Engineer: The target is an ABM domain-containing protein from Actinomycetota: MDTIGFIAPLLPGKTETDRVAMTSCWRGERKEAYERSRRRLGITREAVFIQPTPNGDVAVVYWEADDVGAALKGMAASDDPFDEWFRDHVREVHGVNLEDGFPPPEQVMDFRAS

The starting nanobody, numbered sequentially along its chain, is: QVQLQESGGGLVQAGGSLRLTCALSERLDSRYYLGWFRQPPGKEREFVASLFPSDDSTHYTDSVKGRFTISRDNAENTLYLQMNSLKTEDTAVYYCAATRLDRDPGGGYKTYWGQGTQVTVSS

Predicted structure:
């Protein structure tokens, strides 16, 4: 099991667009397509937070996955209709192309209570 | 530091048209995300339209789709908003904005705003 946490700043005016989109995946009309996509990619947990900052809102994303690198590459390259919509959504609200990738963050700690 | 100046606002009857102009002090290229926002009376500033100079892709808020068109002229460093079929609910101060897409070390984008231009749509 791999984990990754990263940030994705939101473009001005796009916070509500992102909130509605993520809710539609979690509890709305995109739920089935989203769940099929994440299962196919080996993503076993995805949590998204929106953090206000003085420089605008930021999405904070956390994944648990079988292989984070493979999941990122699969998401970027997929022709699944949900994944195509998701890449377009990311470009609209974050201003980045998923196909370009990003430097992976360094994990410096991982505690689980048991 | 990019500077932006809006012009072209005014009073217009419902069903009429206006074209807003935004002059930028820098080239409108792939370093920027460009947009128009508006602040209706007594409300917060809201998104209207955006343009990505890298491929000219555009996005619009639902209430203006089919009526408003965002465009640019790179030779003149100018962003436009063509507003057709205006409605009284389009009354607002309109702002152009440019967001620098180069990563800010603080983890956010820097957005530069114009001063605003008033659009008033009468019935």
């Amino acid at each position: 099991m791999d984990t990754i946490g990263f940030i994705a700043p939101l473009l001005p005016g796009k916070t509500e667009t992102d909130r509605v989109a993520m809710t539609s995946c979690w509890r709305g009309e995109r739920k089935e397509a989203y769940e099929r996509s994440r299962r196919r990619l080996g993503i076993t947990r995805e949590a998204v937070f929106i953090q206000p900052t003085p420089n605008g809102d930021v999405a904070v994303v956390y994944w648990e996955a079988d292989d984070v690198g493979a999941a990122l590459k699969g998401m970027a390259a997929s022709d699944d209709p949900f994944d195509e919509w998701f890449r377009d959504h990311v470009r609209e609200v974050h201003g980045v192309n998923l196909e370009d990738g990003f430097p992976p963050p360094e994990q410096v700690m991982d505690f689980r209570a048991s | 530091q990019v500077q932006l100046q809006e012009s072209g606002g005014g009073l217009v009857q419902a069903g009429g048209s206006l074209r807003l102009t935004c002059a930028l002090s820098e080239r409108l290229d792939s370093r920027y995300y460009l947009g128009w926002f508006r602040q209706p009376p007594g409300k917060e500033r809201e998104f209207v339209a955006s343009l990505f100079p890298s491929d000219d892709s555009t996005h619009y808020t639902d209430s203006v789709k089919g009526r408003f068109t965002i465009s640019r002229d790179n030779a003149e460093n100018t962003l436009y908003l063509q507003m057709n079929s205006l409605k009284t609910e389009d009354t607002a101060v309109y702002y152009c904005a440019a967001t620098r897409l180069d990563r800010d070390p603080g983890g956010g984008y820097k957005t530069y705003w114009g001063q605003g231009t008033q659009v008033t749509v009468s019935s």

Analyst: All structures and binding effects here are computed predictions, with no experimental measurements behind them.

Engineer: What does Y33W+T99W do? Tyr33 in CDR1 rests against target Leu11 and Pro12 and hydrogen-bonds to the Pro12 backbone. Thr99 in CDR3 meets the same proline.

Analyst: Computed binding goes down sharply, and the variant has no reliable placement on the target. Two bulky indoles may crowd each other around one proline.

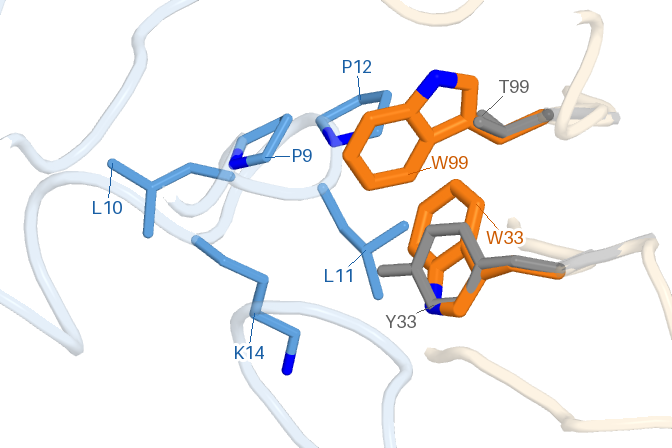
Y33W+T99W is overlaid on the earlier pose, with old side chains gray, new ones orange and target residues, including Leu11 and Pro12, blue. These views use one predicted model apiece and draw its polar contacts as dashes; the discussion ignores those that don't recur across predictions.

Engineer: And D55E+Y109K? Asp55 in CDR2 forms a salt bridge with target Arg91. Tyr109 in CDR3 lies against target Pro9 and Leu11 and hydrogen-bonds to the His94 backbone.

Analyst: This variant is inferior by the score, and its position is uncertain. Lysine may suit the nonpolar patch poorly, or the longer glutamate may misalign the salt bridge.

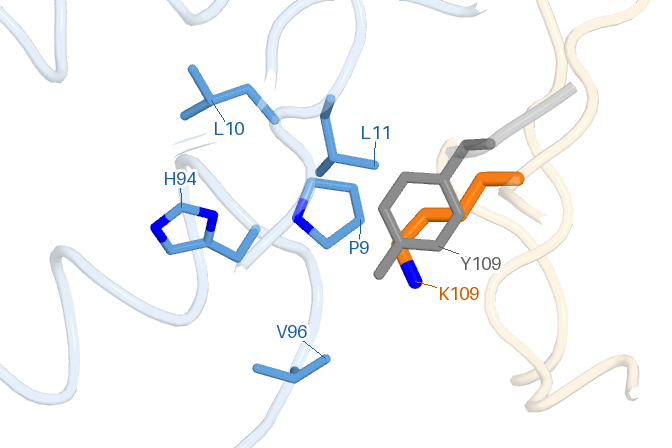
Y109K is shown with target Pro9, Leu11 and His94.

Engineer: What about L101F, where the binder's leucine grazes target Leu11 and Gly95?

Analyst: There is a large drop in computed binding. No convincing complex emerges, perhaps because the rigid ring needs more room than this spot offers.

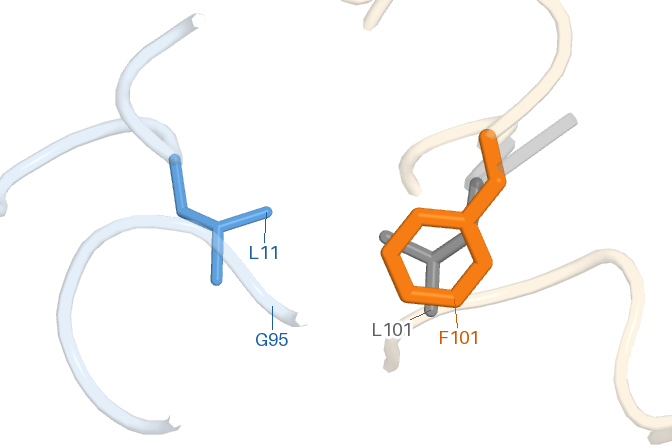
L101F appears beside target Leu11 and Gly95.

Engineer: How does Y33E+T99S fare, again replacing the tyrosine and threonine around target Pro12?

Analyst: It is far inferior by the score, so the starting sequence remains the working design. The binding mode is unresolved. Glutamate puts charge against a nonpolar surface and serine removes a methyl group, and either could hurt.

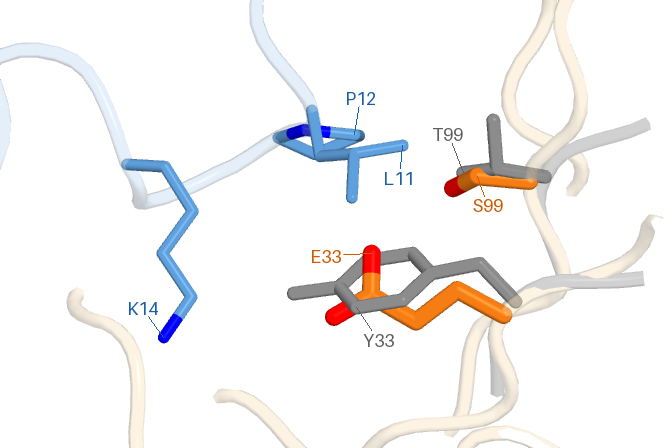
Y33E+T99S is overlaid on the earlier pose near target Leu11, Pro12 and Lys14.

Engineer: The binder's His59, in CDR2, leans on target Glu92. What happens with H59Y?

Analyst: Computed binding goes up, and H59Y enters the working design. Tyr59 keeps that contact and adds a hydrogen bond to target Asp88. Its longer reach and terminal hydroxyl probably suit this acidic spot.

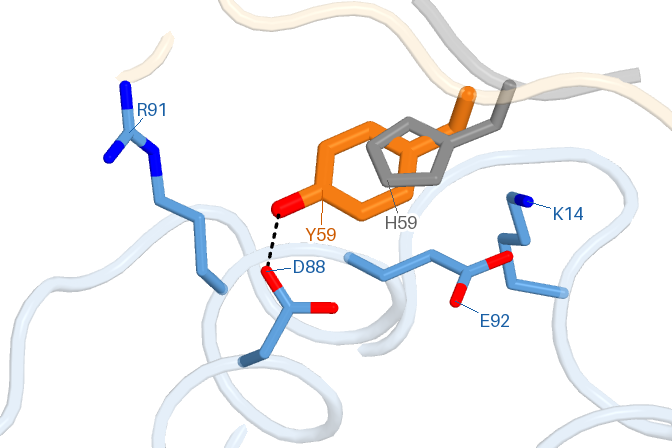
H59Y is shown with target Asp88, Arg91 and Glu92.

Engineer: And Y59R+Y109F? That replaces the tyrosine at target Asp88 and Glu92, plus the one at Pro9, Leu11 and His94.

Analyst: Computed binding falls steeply, leaving no trustworthy pose. Phenylalanine lacks the hydroxyl for the backbone hydrogen bond, and arginine may fit badly despite its complementary charge. Their effects cannot be separated.

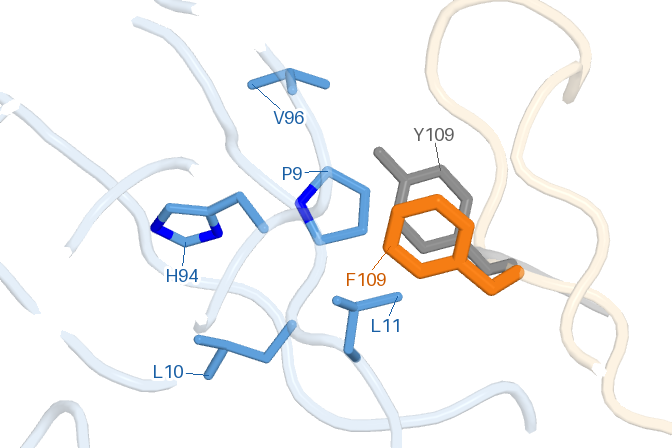
Y109F appears with target Pro9, Leu11 and His94.

Engineer: What of F52W+S54D+S57Y+Y109L? In CDR2, Phe52 covers target Leu11, Arg91 and Gly95, and both serines brush Arg91. The binder's Tyr109 still meets target Pro9, Leu11 and His94.

Analyst: By the score, it is much inferior to the working design. Its contacts cannot be assigned reliably. Larger rings may crowd CDR2, while leucine gives up both the ring and the hydrogen bond at 109.

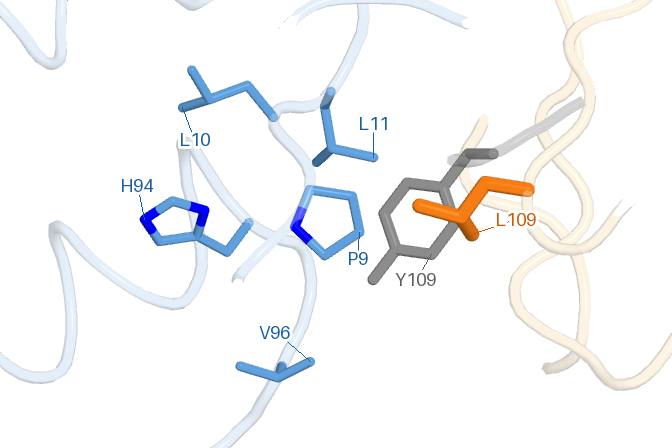
Y109L is overlaid on the earlier pose beside target Pro9, Leu11 and His94.

Engineer: How about Y33W+G106F? The binder's Tyr33 sits against target Leu11 and Pro12, while Gly106 in CDR3 has no consistent partner.

Analyst: The pair is superior by the score, and both substitutions carry forward. Trp33 meets the same two residues, and Phe106 finds no lasting contact, so the contacts leave the gain unexplained. The indole may cover the patch more fully. Since tryptophan is tolerated here, the earlier Y33W+T99W loss likely involves Trp99, alone or in combination.

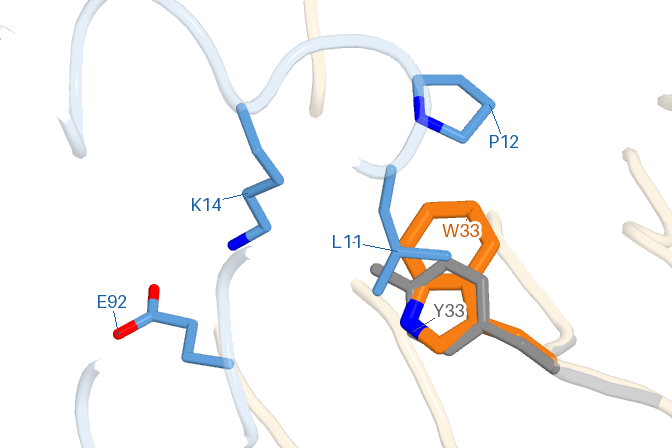
Y33W is shown with target Leu11, Pro12, Lys14 and Glu92.

Engineer: What does S57Y do alone, given that the serine only skims target Arg91?

Analyst: Computed binding goes down. Tyr57 makes just glancing contact with target Asp88 and Arg91. The binder's Trp113 gains contact with target Pro12, but its Ser54 loses a hydrogen bond to Arg91 and its Tyr59 loses packing against Asp88. The added ring seems to disturb its neighbours.

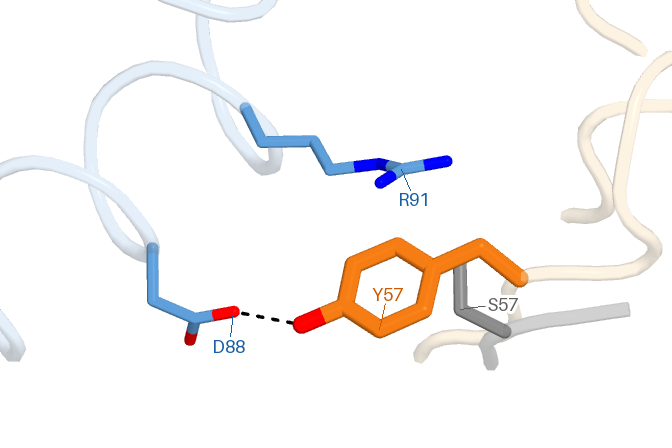
S57Y appears beside target Asp88 and Arg91.

Engineer: And Y59H+G107R+G108F+Y109N? The binder's Tyr59 engages target Asp88 and Glu92, and its Tyr109 engages Pro9, Leu11 and His94. Both glycines graze target Asn55 and Val58, with Gly107 also near Ile7 and Gly108 near Pro9.

Analyst: Computed binding goes up, making this the working design. His59 keeps only target Glu92, Arg107 brushes Pro9, and Asn109 lightly meets Leu11 and His94. Phe108, however, settles against target Pro9, Thr53, Asn55 and Val58. The binder's Pro105 also gains target Val96 and Phe102, and its Phe106 gains Phe6. Broader CDR3 packing plausibly outweighs the lost hydrogen bonds, though no single substitution can take the credit.

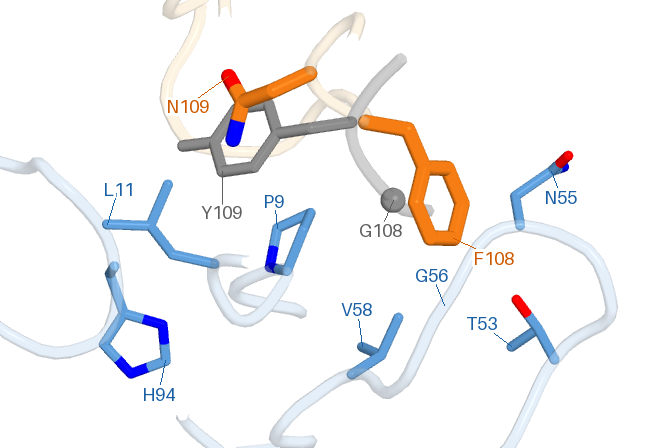
G108F+Y109N is shown with target Pro9, Leu11, Thr53, Asn55, Val58 and His94.

Engineer: With the binder's Pro105 now against target Val96 and Phe102, what does P105F bring?

Analyst: A variant that is inferior by the score. Phe105 keeps both partners and adds target Ala8, but the binder's Phe106 loses contact with the target's own Pro105. Proline's constraint on the CDR3 backbone may matter more than extra nonpolar surface.

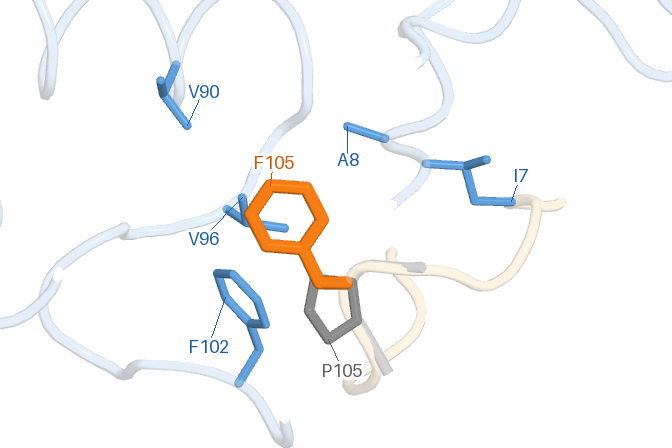
P105F appears with target Ala8, Val96 and Phe102.

Engineer: What about P53V? This CDR2 proline has no regular contact with the target.

Analyst: It raises computed binding and joins the working design. Val53 has no stable partner either, and the binder's Phe106 loses its contact with target Pro105, so contacts do not explain the improvement. Removing proline might let CDR2 adopt a better shape.

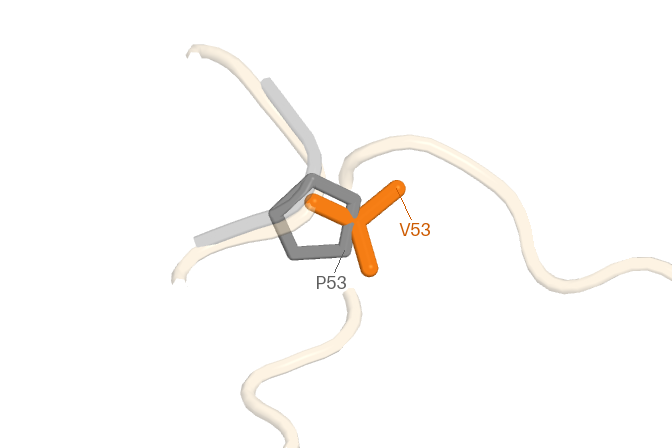
P53V is shown with no target residue close enough to draw.

Engineer: And T99N+P105E? The binder's Thr99 lightly meets target Leu11 and Pro12, and its Pro105 rests on Val96.

Analyst: Computed binding goes far down, with no dependable arrangement of the complex. Both substitutions add polarity beside nonpolar target residues, and losing the proline may also loosen CDR3.

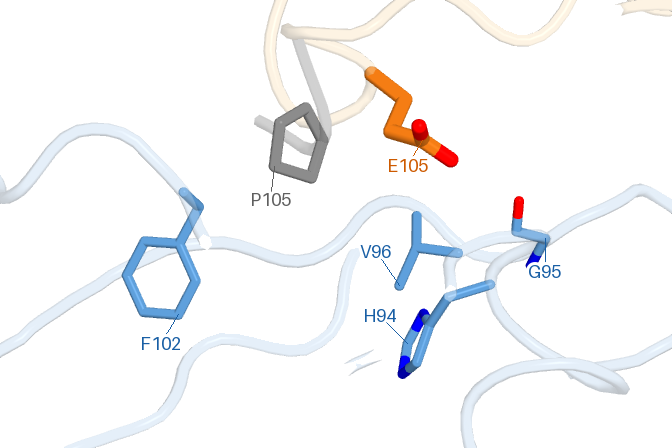
P105E appears with target His94, Gly95, Val96 and Phe102.

Engineer: How does H59N compare, with the histidine lying against target Glu92?

Analyst: Computed binding is essentially unchanged, and the working design keeps His59. Asn59 makes the same contact, suggesting that a smaller polar side chain can serve here.

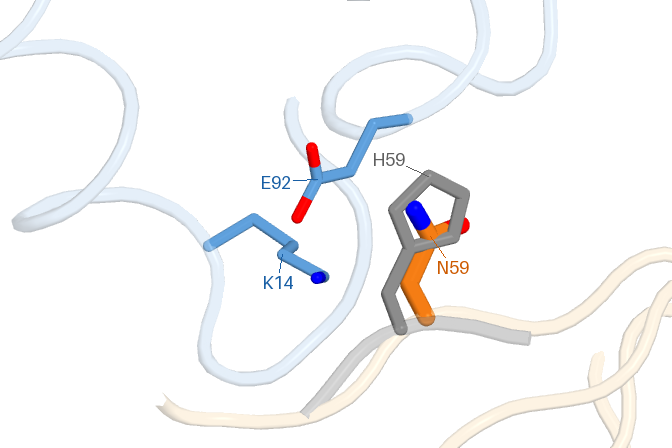
H59N is shown beside target Lys14 and Glu92.

Engineer: What follows from F52Y+D55Q+R107K+F108Y? The binder's Phe52 contacts target Arg91 and Gly95, and its Asp55 pairs with Arg91. Its Arg107 skims target Pro9, while its Phe108 covers Pro9, Thr53, Asn55 and Val58.

Analyst: The score rates it far inferior, and the nanobody's placement becomes unclear. The substitutions look conservative, but glutamine cannot form the salt bridge, and the added hydroxyls may be awkward to bury. Which matters most is unknown.

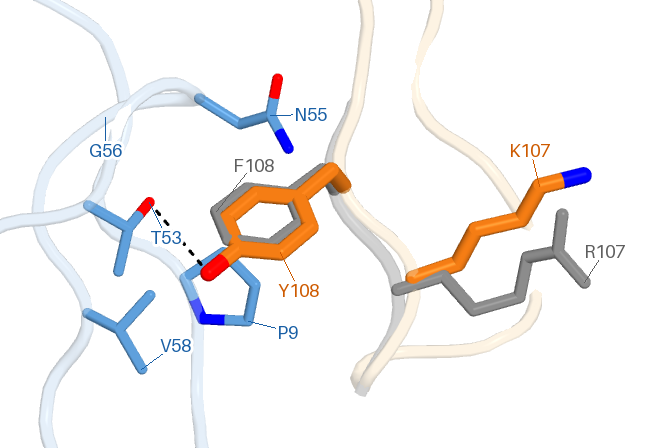
R107K+F108Y appears with target Pro9, Thr53, Asn55 and Val58.

Engineer: And F106L+N109Y? The binder's Phe106 now nestles against target Phe6, Ile7 and Phe102, while its Asn109 just reaches Leu11 and His94.

Analyst: Computed binding goes down. Tyr109 recovers its packing with target Pro9 and Leu11 and its hydrogen bond to the His94 backbone, but Leu106 retains only Ile7. Losing the aromatic contacts probably costs more than the tyrosine returns.

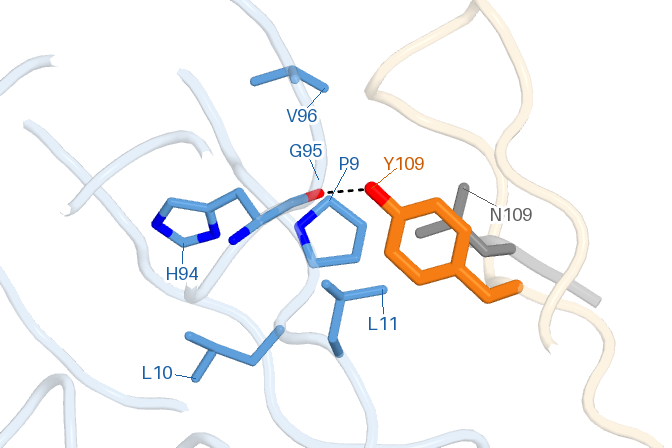
N109Y is shown with target Pro9, Leu11 and His94.

Engineer: What about L101Y+F106G? The leucine sits against target Gly95, and the phenylalanine against Phe6, Ile7 and Phe102.

Analyst: This variant is greatly inferior by the score and yields no credible pose. Glycine removes a well-packed ring, and tyrosine may be too bulky at 101, as phenylalanine appears to be.

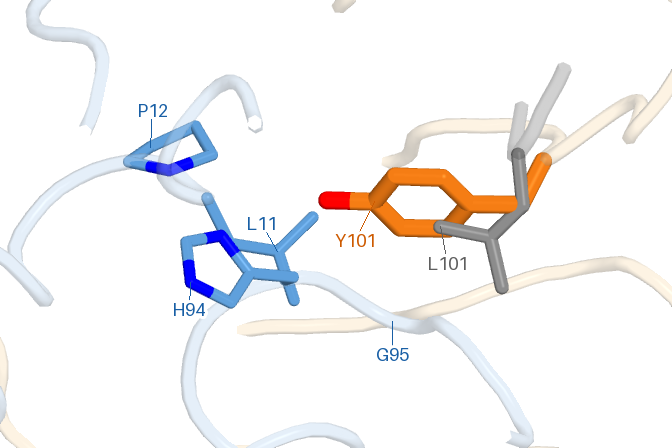
L101Y is overlaid on the earlier pose near target Leu11, Pro12, His94 and Gly95.

Engineer: Which design is best overall?

Analyst: The one carrying Y33W+P53V+G106F+G107R+G108F+Y109N, with position 59 back at histidine. It is far superior to the start by the score, and its interface is predicted with confidence: QVQLQESGGGLVQAGGSLRLTCALSERLDSRYWLGWFRQPPGKEREFVASLFVSDDSTHYTDSVKGRFTISRDNAENTLYLQMNSLKTEDTAVYYCAATRLDRDPFRFNKTYWGQGTQVTVSS

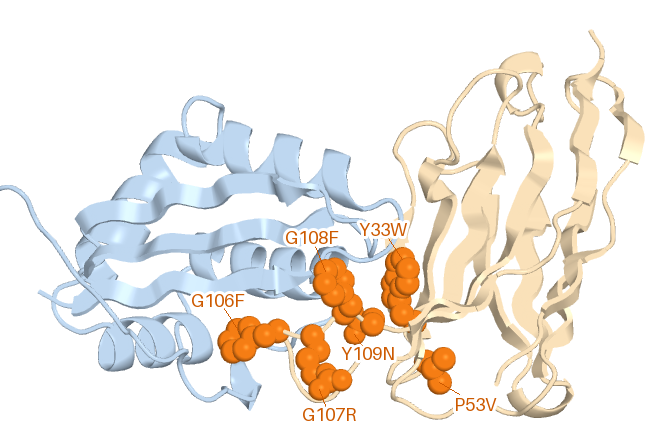
The whole final complex shows the target in pale blue and the binder in pale orange, with side chains that differ from the start as orange spheres.

Engineer: So what does this target want from a binder?

Analyst: The predictions favor broad nonpolar cover. The binder's Trp33, Phe37, Phe47, Thr111 and Trp113 surround the target stretch from Leu11 to Lys14. In CDR3, they favor phenylalanine at 106, against target Phe6, Ile7 and Phe102, and at 108, against Pro9, Thr53, Asn55 and Val58. With those rings present, asparagine is tolerated at 109. Leucine at 101 and proline at 105 suit target Gly95 and Val96.

In CDR2, they favor small polar partners for target Arg91: Asp55 for the salt bridge and Ser54 and Ser57 for hydrogen bonds, with Phe52 alongside. Position 59, facing target Glu92, is more forgiving, and valine is preferred to proline at 53.

They disfavor aromatic rings at binder positions 57, 101 and 105. Less certainly, because these substitutions come with others, they argue against charge at 33 or 105, replacing Thr99 or Asp55, and shrinking Phe106.